Student: Which surface does this 79-residue minibinder cover? Its target is a MerR family transcriptional regulator from Pseudomonadota.

Target sequence: MVQSQDLNFTISKLAAHCGVGVETVRFYQRNELLEIPQAQQGATRRYGQAHVERLQFIKKAQLAGFTLREIKQLIALDSTEERSQVLALAQERLQDIERKIIDLHDARDALSQLVNACQTGHAGPCPIIESFETSSSKNKVV

Starting binder: SSSSESERARLLGADEEHLELIDRFLARLADVARSQGREAATEAYFAIMDEHGDDFTLAEIDYFFDRFADEMDAIFSGQ

In silico complex, binder last:
């Protein structure tokens, strides 16, 4: 109806604007993460800035690794009186992220050592297979 | 699997057990698609998401959806 600051997208334009597929938008609607606007009589459903902002929120929650259940909880949570519940969800997610970062760093370090060994090594068996023995060399079997 | 999508999902907190479960769902959906067609597979996909989706992260859901779309395209478009 109005200028670009008063957006009036079809679902396809909303999805393209937000960098997601149309089926992703419909999935969010099916799960009540994004409201379905009322259609005017005989008109196509129209989406505005509030829908763009909600999709941007959902994308940020995706980057933080929240589950669908957690995102539903975040959206349903009310005013500042619910802040401790939001904080608890965010803290748990942050701990999971930190654990995965540590695991990724360990994997990168292990692979880097194998690549370096292959680059500087001699003719003979690839040391990548030999590195598996390092993780088991401490007599894990009784 | 789509290595770039699975790597992104893992970086965003995807659980390996959940990715393995999703891969099993994808195999079942491919069988439904081949035997009963794209519409039946699409309905089965949504039924799985209705039952299990709340326990997945959005990264896992994006992985599942992207992989499902790729599988449907491969089955019905690739001839």
């Amino acid at each position: 109806m109005v200028q670009s600051q008063d957006l009036n997208f079809t679902i396809s334009k909303l999805a393209a604007h937000c960098g997601v597929g149309v089926e992703t938008v419909r999935f969010y609607q099916r799960n009540e993460l994004l409201e379905i606007p009322q259609a005017q009589q005989g008109a196509t459903r129209r989406y505005g800035q509030a829908h763009v902002e909600r999709l941007q929120f959902i994308k940020k929650a995706q980057l933080a690794g929240f589950t669908l259940r957690e995102i539903k909880q975040l959206i349903a949570l009310d005013s500042t009186e619910e802040r401790s519940q939001v904080l608890a969800l965010a803290q748990e997610r942050l701990q999971d992220i930190e654990r995965k970062i540590i695991d990724l760093h360990d994997a990168r370090d292990a692979l880097s050592q194998l690549v370096n060994a292959c680059q500087t090594g001699h003719a003979g068996p690839c040391p990548i297979i030999e590195s598996f023995e390092t993780s088991s060399s401490k007599n894990k079997v009784v | 699997s789509s290595s770039s999508e699975s790597e992104r999902a893992r970086l965003l907190g995807a659980d390996e057990e959940h990715l393995e479960l999703i891969d099993r769902f994808l195999a079942r959906l491919a069988d439904v698609a081949r035997s009963q067609g794209r519409e039946a597979a699409t309905e089965a996909y949504f039924a799985i998401m209705d039952e299990h989706g709340d326990d997945f992260t959005l990264a896992e859901i994006d992985y599942f959806f992207d992989r499902f779309a790729d599988e449907m395209d491969a089955i019905f478009s690739g001839q």

Tutor: The surface in question spans several target helices and a connecting loop. Every structure here, and every gain, loss or tie, is computed rather than measured. Each design is built from and compared with the best so far, the reference, and only a predicted improvement carries its swaps forward.

Student: The starting binder has no reliable placement on the target, so its contacts are unknown. How would you characterise swapping its Arg10 to Asp, in helix 1?

Tutor: Predicted binding is essentially unchanged. Asp10 finds no lasting partner on the target, which may be why reversing the charge matters little.

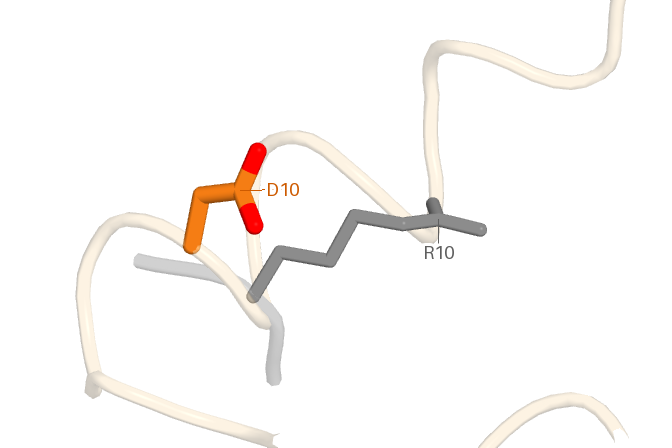
Arg10 to Asp, with the old binder laid onto the new pose, the old side chain gray and the new orange; target residues, otherwise blue, are too distant to appear. The close-ups each come from a single predicted structure, whose polar contacts are dashed; the discussion ignores those that don't recur across predictions.

Student: Is binding worse or better with Gly13 to Met, in a binder loop whose contacts are likewise unknown?

Tutor: Better, by prediction, and this becomes the reference. The backbone of Met13 hydrogen-bonds to target Lys100. Glycine is very flexible, so giving this position a side chain may steady the loop.

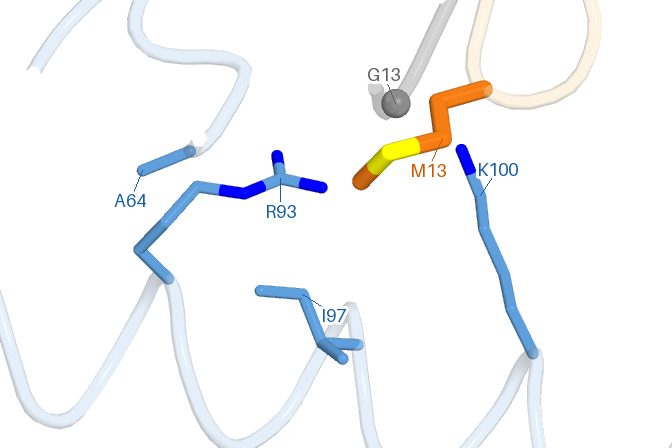
Gly13 to Met, with target Ala64, Arg93, Ile97 and Lys100.

Student: Binder Phe65, in helix 4, rests against target Glu23. Does Phe65 to Met tighten or loosen the modelled complex?

Tutor: It tightens the modelled complex, and the swap is kept. Met65 touches target Thr24 and Phe27 as well as Glu23. A flexible hydrophobic chain probably follows this helix surface more closely than a rigid ring.

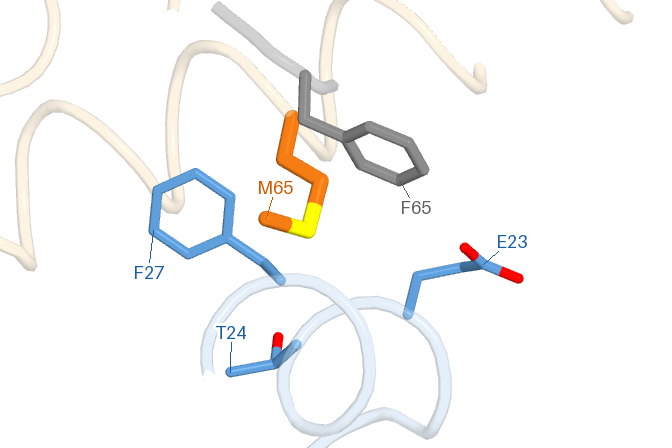
Phe65 to Met, with target Glu23, Thr24 and Phe27.

Student: Binder Asp54, in helix 3, lies against target Arg69, shares a backbone-to-backbone hydrogen bond with it, and forms a salt bridge with target Lys72. What is the outcome of Asp54 to Thr?

Tutor: Predicted binding is severely impaired, and the binder can no longer be placed reliably. Threonine lacks the charge to pair with Lys72, and its branching near the backbone may disturb the bond to Arg69. Asp54 stays.

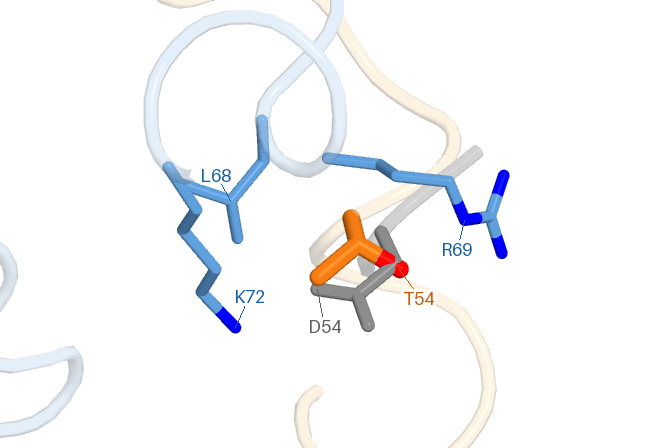
Asp54 to Thr, laid onto the reference pose, with target Leu68, Arg69 and Lys72.

Student: Binder Arg28, in helix 2, has no stable contact with the target. Is Arg28 to Glu worse or better?

Tutor: Neither; predicted binding is about the same. Glu28 also stays clear of the target, so the charge here seems unimportant to the interface.

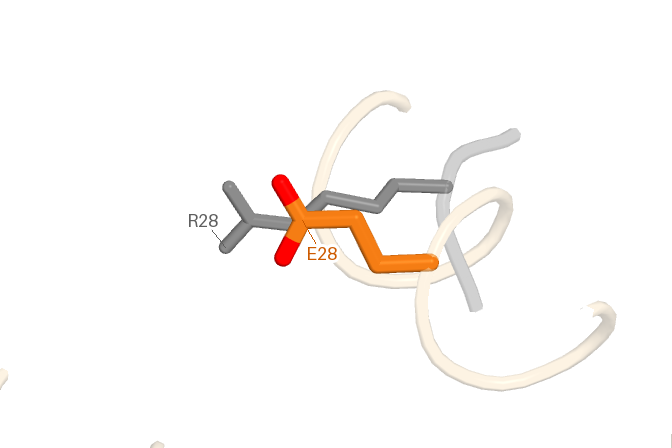
Arg28 to Glu, with no target residue near enough to draw.

Student: In binder helix 3, Phe46 leans on target Arg30, and Met49 on target Phe27. Do Phe46 to Gln and Met49 to Leu together tighten or loosen the complex?

Tutor: They tighten it in the model, and both join the reference. Gln46 still lies against Arg30 and Leu49 against Phe27, so the contacts leave the gain unexplained. A polar amide may suit arginine, and leucine an aromatic ring, but neither swap can be credited alone.

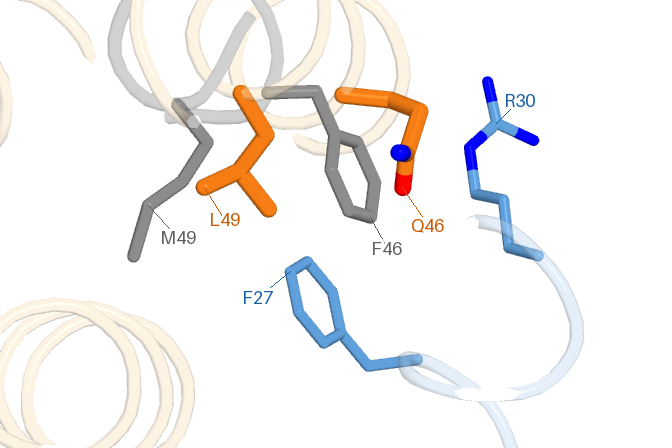
Phe46 to Gln and Met49 to Leu, with target Phe27 and Arg30.

Student: Binder Ala59, in helix 4, only grazes target Gln62. How does Ala59 to Asp fare?

Tutor: Predicted binding improves, and Asp59 is carried forward. It hydrogen-bonds to Gln62, which alanine's methyl group cannot do, and that probably accounts for the gain.

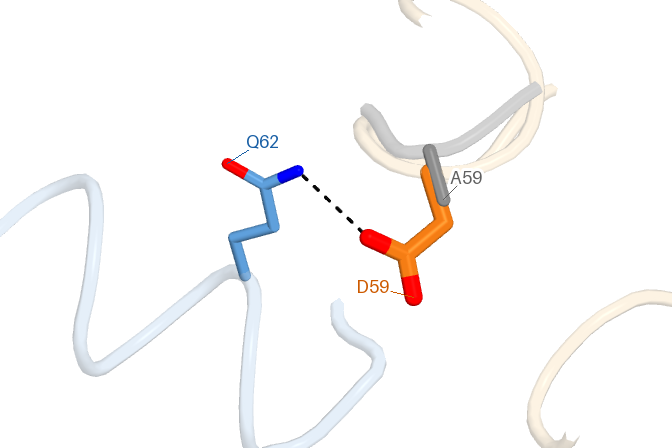
Ala59 to Asp, with target Gln62.

Student: Binder Asp55, in helix 3, forms a salt bridge with target Arg69. Is binding worse or better with Asp55 to Asn?

Tutor: Neither, according to the prediction. Asn55 hydrogen-bonds to Arg69 instead, suggesting that the negative charge is dispensable here. The reference keeps Asp55.

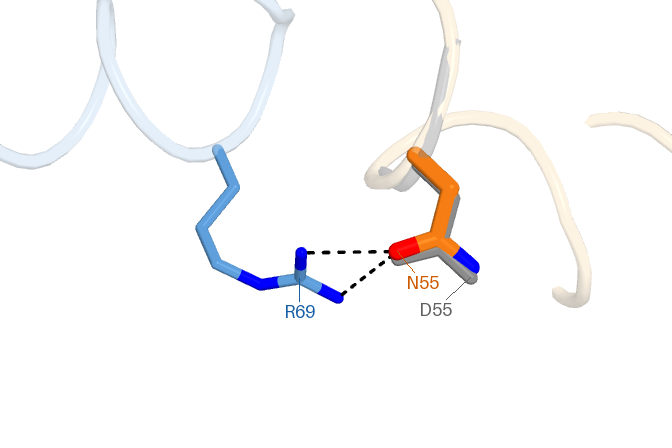
Asp55 to Asn, with target Arg69.

Student: Binder Asp62, in helix 4, hydrogen-bonds to target Gln62. Does Asp62 to Glu tighten or loosen the complex?

Tutor: Neither; the modelled complex holds about as well. Glu62 keeps the hydrogen bond, so there appears to be room for a longer chain with the same acidic tip.

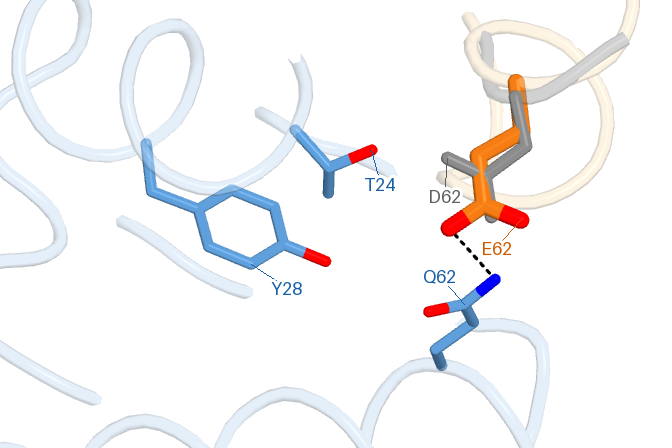
Asp62 to Glu, with target Thr24, Tyr28 and Gln62.

Student: Binder Phe56, in a loop, makes a backbone-to-backbone hydrogen bond with target Leu68. How would you characterise Phe56 to Trp?

Tutor: Computed binding is about unchanged. Trp56 makes the same bond, and because that uses only backbone atoms, the larger ring probably has little to add.

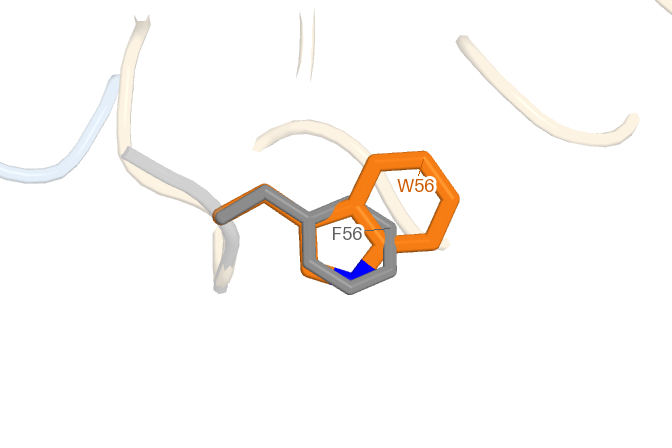
Phe56 to Trp, with no target residue close enough to be shown.

Student: Binder Asp50, in helix 3, has a salt bridge to target Arg30, and binder Asp62 its hydrogen bond to target Gln62. Is binding worse or better with Asp50 to Tyr plus Asp62 to Ser?

Tutor: Far worse in the prediction, so both are dropped. Tyr50 has no lasting contact, and Ser62 only brushes Gln62. Binder Gln46 also loses a hydrogen bond that it makes to Arg30 in the reference. Disrupting two polar sites at once is the likely cause, though each swap's share is unknown.

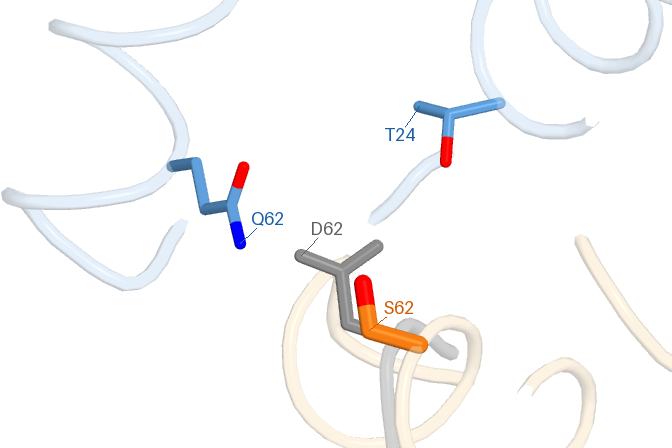
Asp62 to Ser, with target Thr24 and Gln62.

Student: Binder Met13 now lies against target Lys100, besides bonding to it through the backbone. Does Met13 to Phe tighten or loosen the complex?

Tutor: Neither, in the model. Phe13 lacks that bond but touches target Ala64, Gly65, Ile97 and Lys100, while binder Thr57 loses contact with target Phe66. The gains and losses may cancel, and Met13 remains.

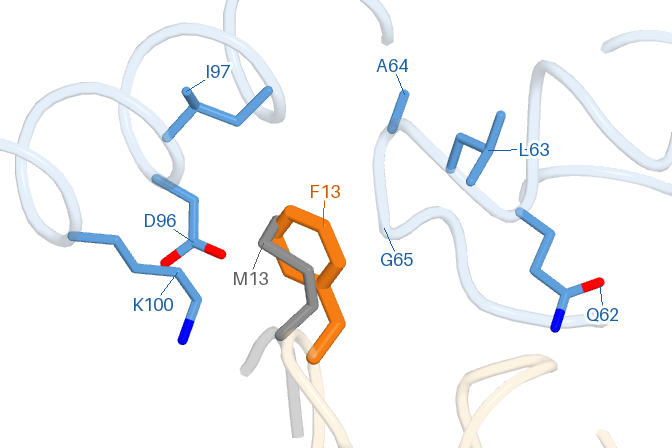
Met13 to Phe, with target residues including Ala64, Gly65, Ile97 and Lys100.

Student: Binder Asp59 and Asp62 both hydrogen-bond to target Gln62. What is the outcome of Asp59 to Gln with Asp62 to Gly?

Tutor: Predicted binding is impaired, and the reference stands. Gln59 lies against Gln62 and bonds to its backbone, Gly62 makes no stable contact, and binder Gln46 loses its bond to target Arg30. Glycine removes a polar partner and may weaken the helix, but its effect cannot be separated from that of Gln59.

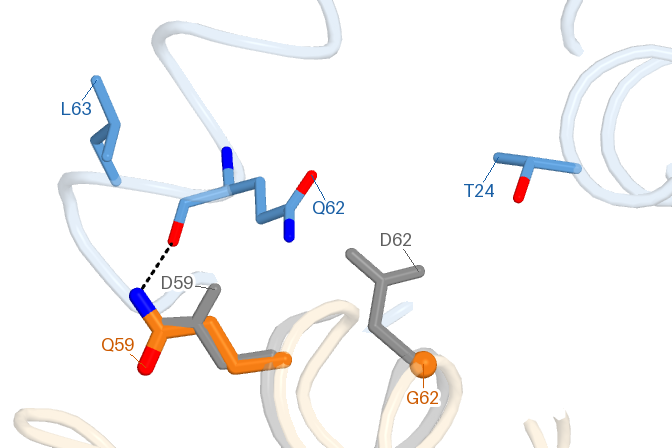
Asp59 to Gln and Asp62 to Gly, with target Thr24, Gln62 and Leu63.

Student: Binder Leu58, in helix 4, sits against target Tyr28, Gln62 and Ile71. Is Leu58 to Phe worse or better?

Tutor: Much worse, as predicted, so leucine stays. Phe58 keeps only the Gln62 contact. Binder Asp50 gains packing against target Arg30, but binder Thr57 leaves target Phe66 and binder Asp59 loses its bond to Gln62. The ring is probably too bulky for this spot and displaces its neighbours.

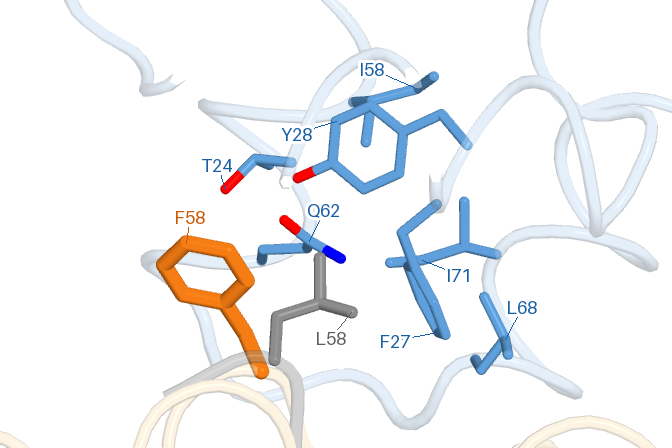
Leu58 to Phe, with target residues including Tyr28, Gln62, Leu68 and Ile71.

Student: Returning to binder Asp55 and its salt bridge with target Arg69, does Asp55 to Ser tighten or loosen the complex?

Tutor: Neither; modelled binding is similar, although Ser55 merely skims target Thr67 and Arg69. Together with the asparagine design, this suggests that the salt bridge contributes little.

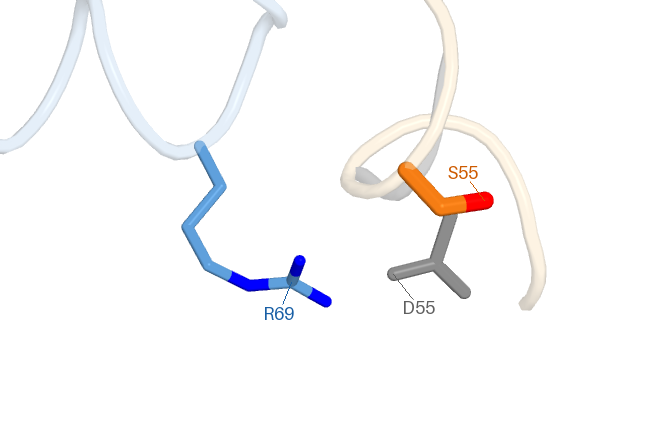
Asp55 to Ser, with target Arg69.

Student: How would you characterise Asp59 to Asn, where the binder's aspartate hydrogen-bonds to target Gln62?

Tutor: Expected binding is about unchanged. Asn59 preserves the bond, so hydrogen bonding seems to matter more here than charge.

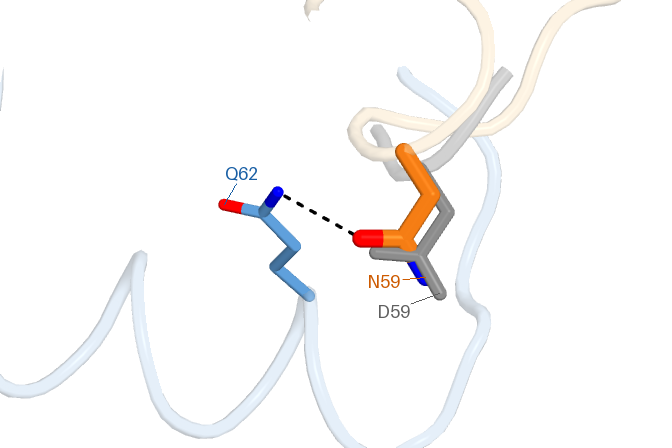
Asp59 to Asn, with target Gln62.

Student: Binder Ser3, in the opening loop, has no consistent target contact. Is binding worse or better with Ser3 to Leu?

Tutor: Neither, by prediction. Leu3 has none either, so its hydrophobic surface presumably goes unused.

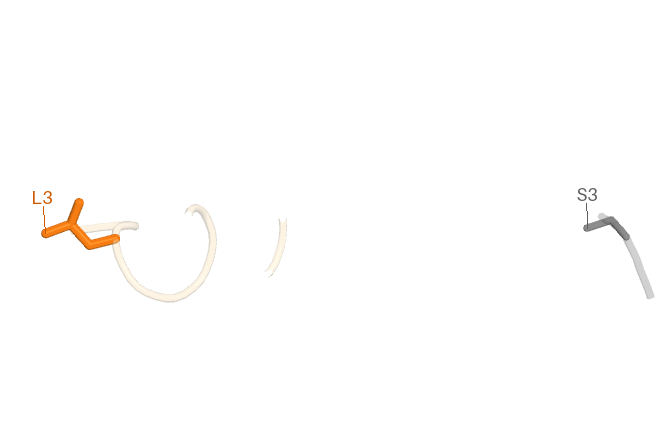
Ser3 to Leu, with the old binder laid onto the new pose and no target residue in range.

Student: Binder Ala14, in a loop, lightly touches target Lys100. Does Ala14 to Asp tighten or loosen the complex?

Tutor: Neither, in the model. Asp14 makes no lasting contact. Simply placing an acid near a lysine is apparently not enough to form a salt bridge.

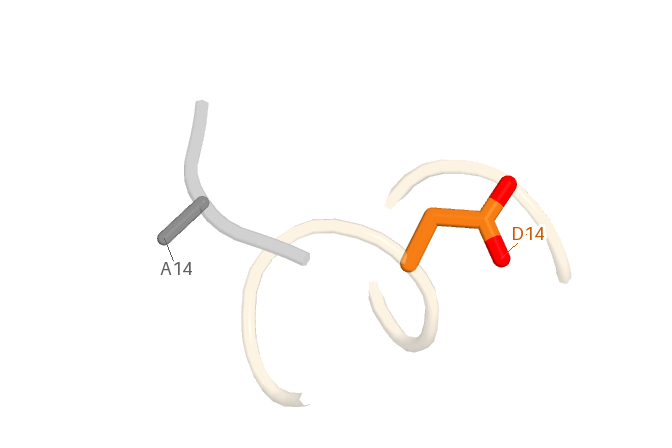
Ala14 to Asp, with the old binder laid onto the new pose and no target residue near enough to draw.

Student: In the same loop, binder Leu12 just reaches target Lys100 and Leu104. How does Leu12 to Lys fare?

Tutor: Predicted binding is about the same. Lys12 has no stable contact, which suggests that leucine's glancing ones add little.

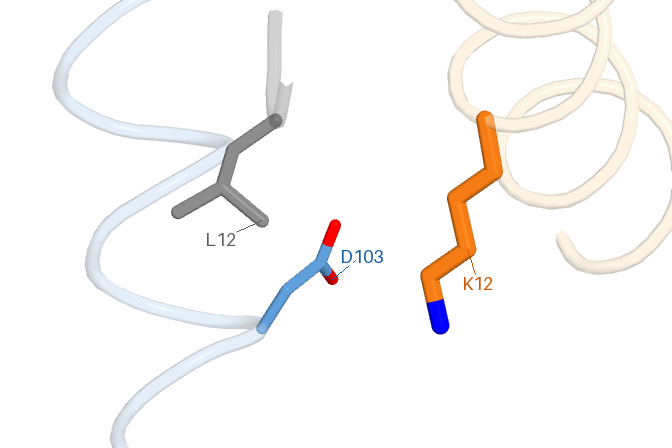
Leu12 to Lys, with the old binder laid onto the new pose, beside target Asp103.

Student: Which design is best overall?

Tutor: The one combining Gly13 to Met, Phe46 to Gln, Met49 to Leu, Ala59 to Asp and Phe65 to Met. It is predicted to bind far better than the start, with a confidently modelled interface.

Its sequence: SSSSESERARLLMADEEHLELIDRFLARLADVARSQGREAATEAYQAILDEHGDDFTLDEIDYFMDRFADEMDAIFSGQ

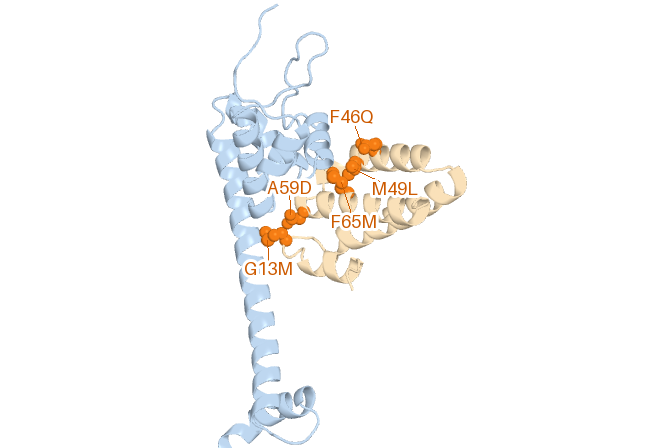
The whole final complex, with the target pale blue, the binder pale orange and side chains that differ from the start as orange spheres.

Student: So what does this target want from a binder?

Tutor: The predictions favor aliphatic side chains at the centre: binder Leu58 against target Tyr28 and Ile71, and binder Leu49, Ile61 and Met65 around target Phe27. Beside these, the backbones of binder Asp54 and Phe56 pair with those of target Arg69 and Leu68.

Around that centre, they favor matched polar partners: binder Asp54 for target Lys72, binder Asp50 and Gln46 for target Arg30, and hydrogen-bonding groups for target Gln62, with Asp or Asn at binder position 59 and Asp or Glu at 62. At binder position 13, near target Lys100, Met or Phe is preferred to glycine.

They argue against an aromatic ring at 58, threonine at 54, and stripping the acids from 50 and 62, or 59 and 62, together. Binder positions 3, 10, 12, 14, 28, 55 and 56 tolerate the swaps tried, but show no predicted gain from them.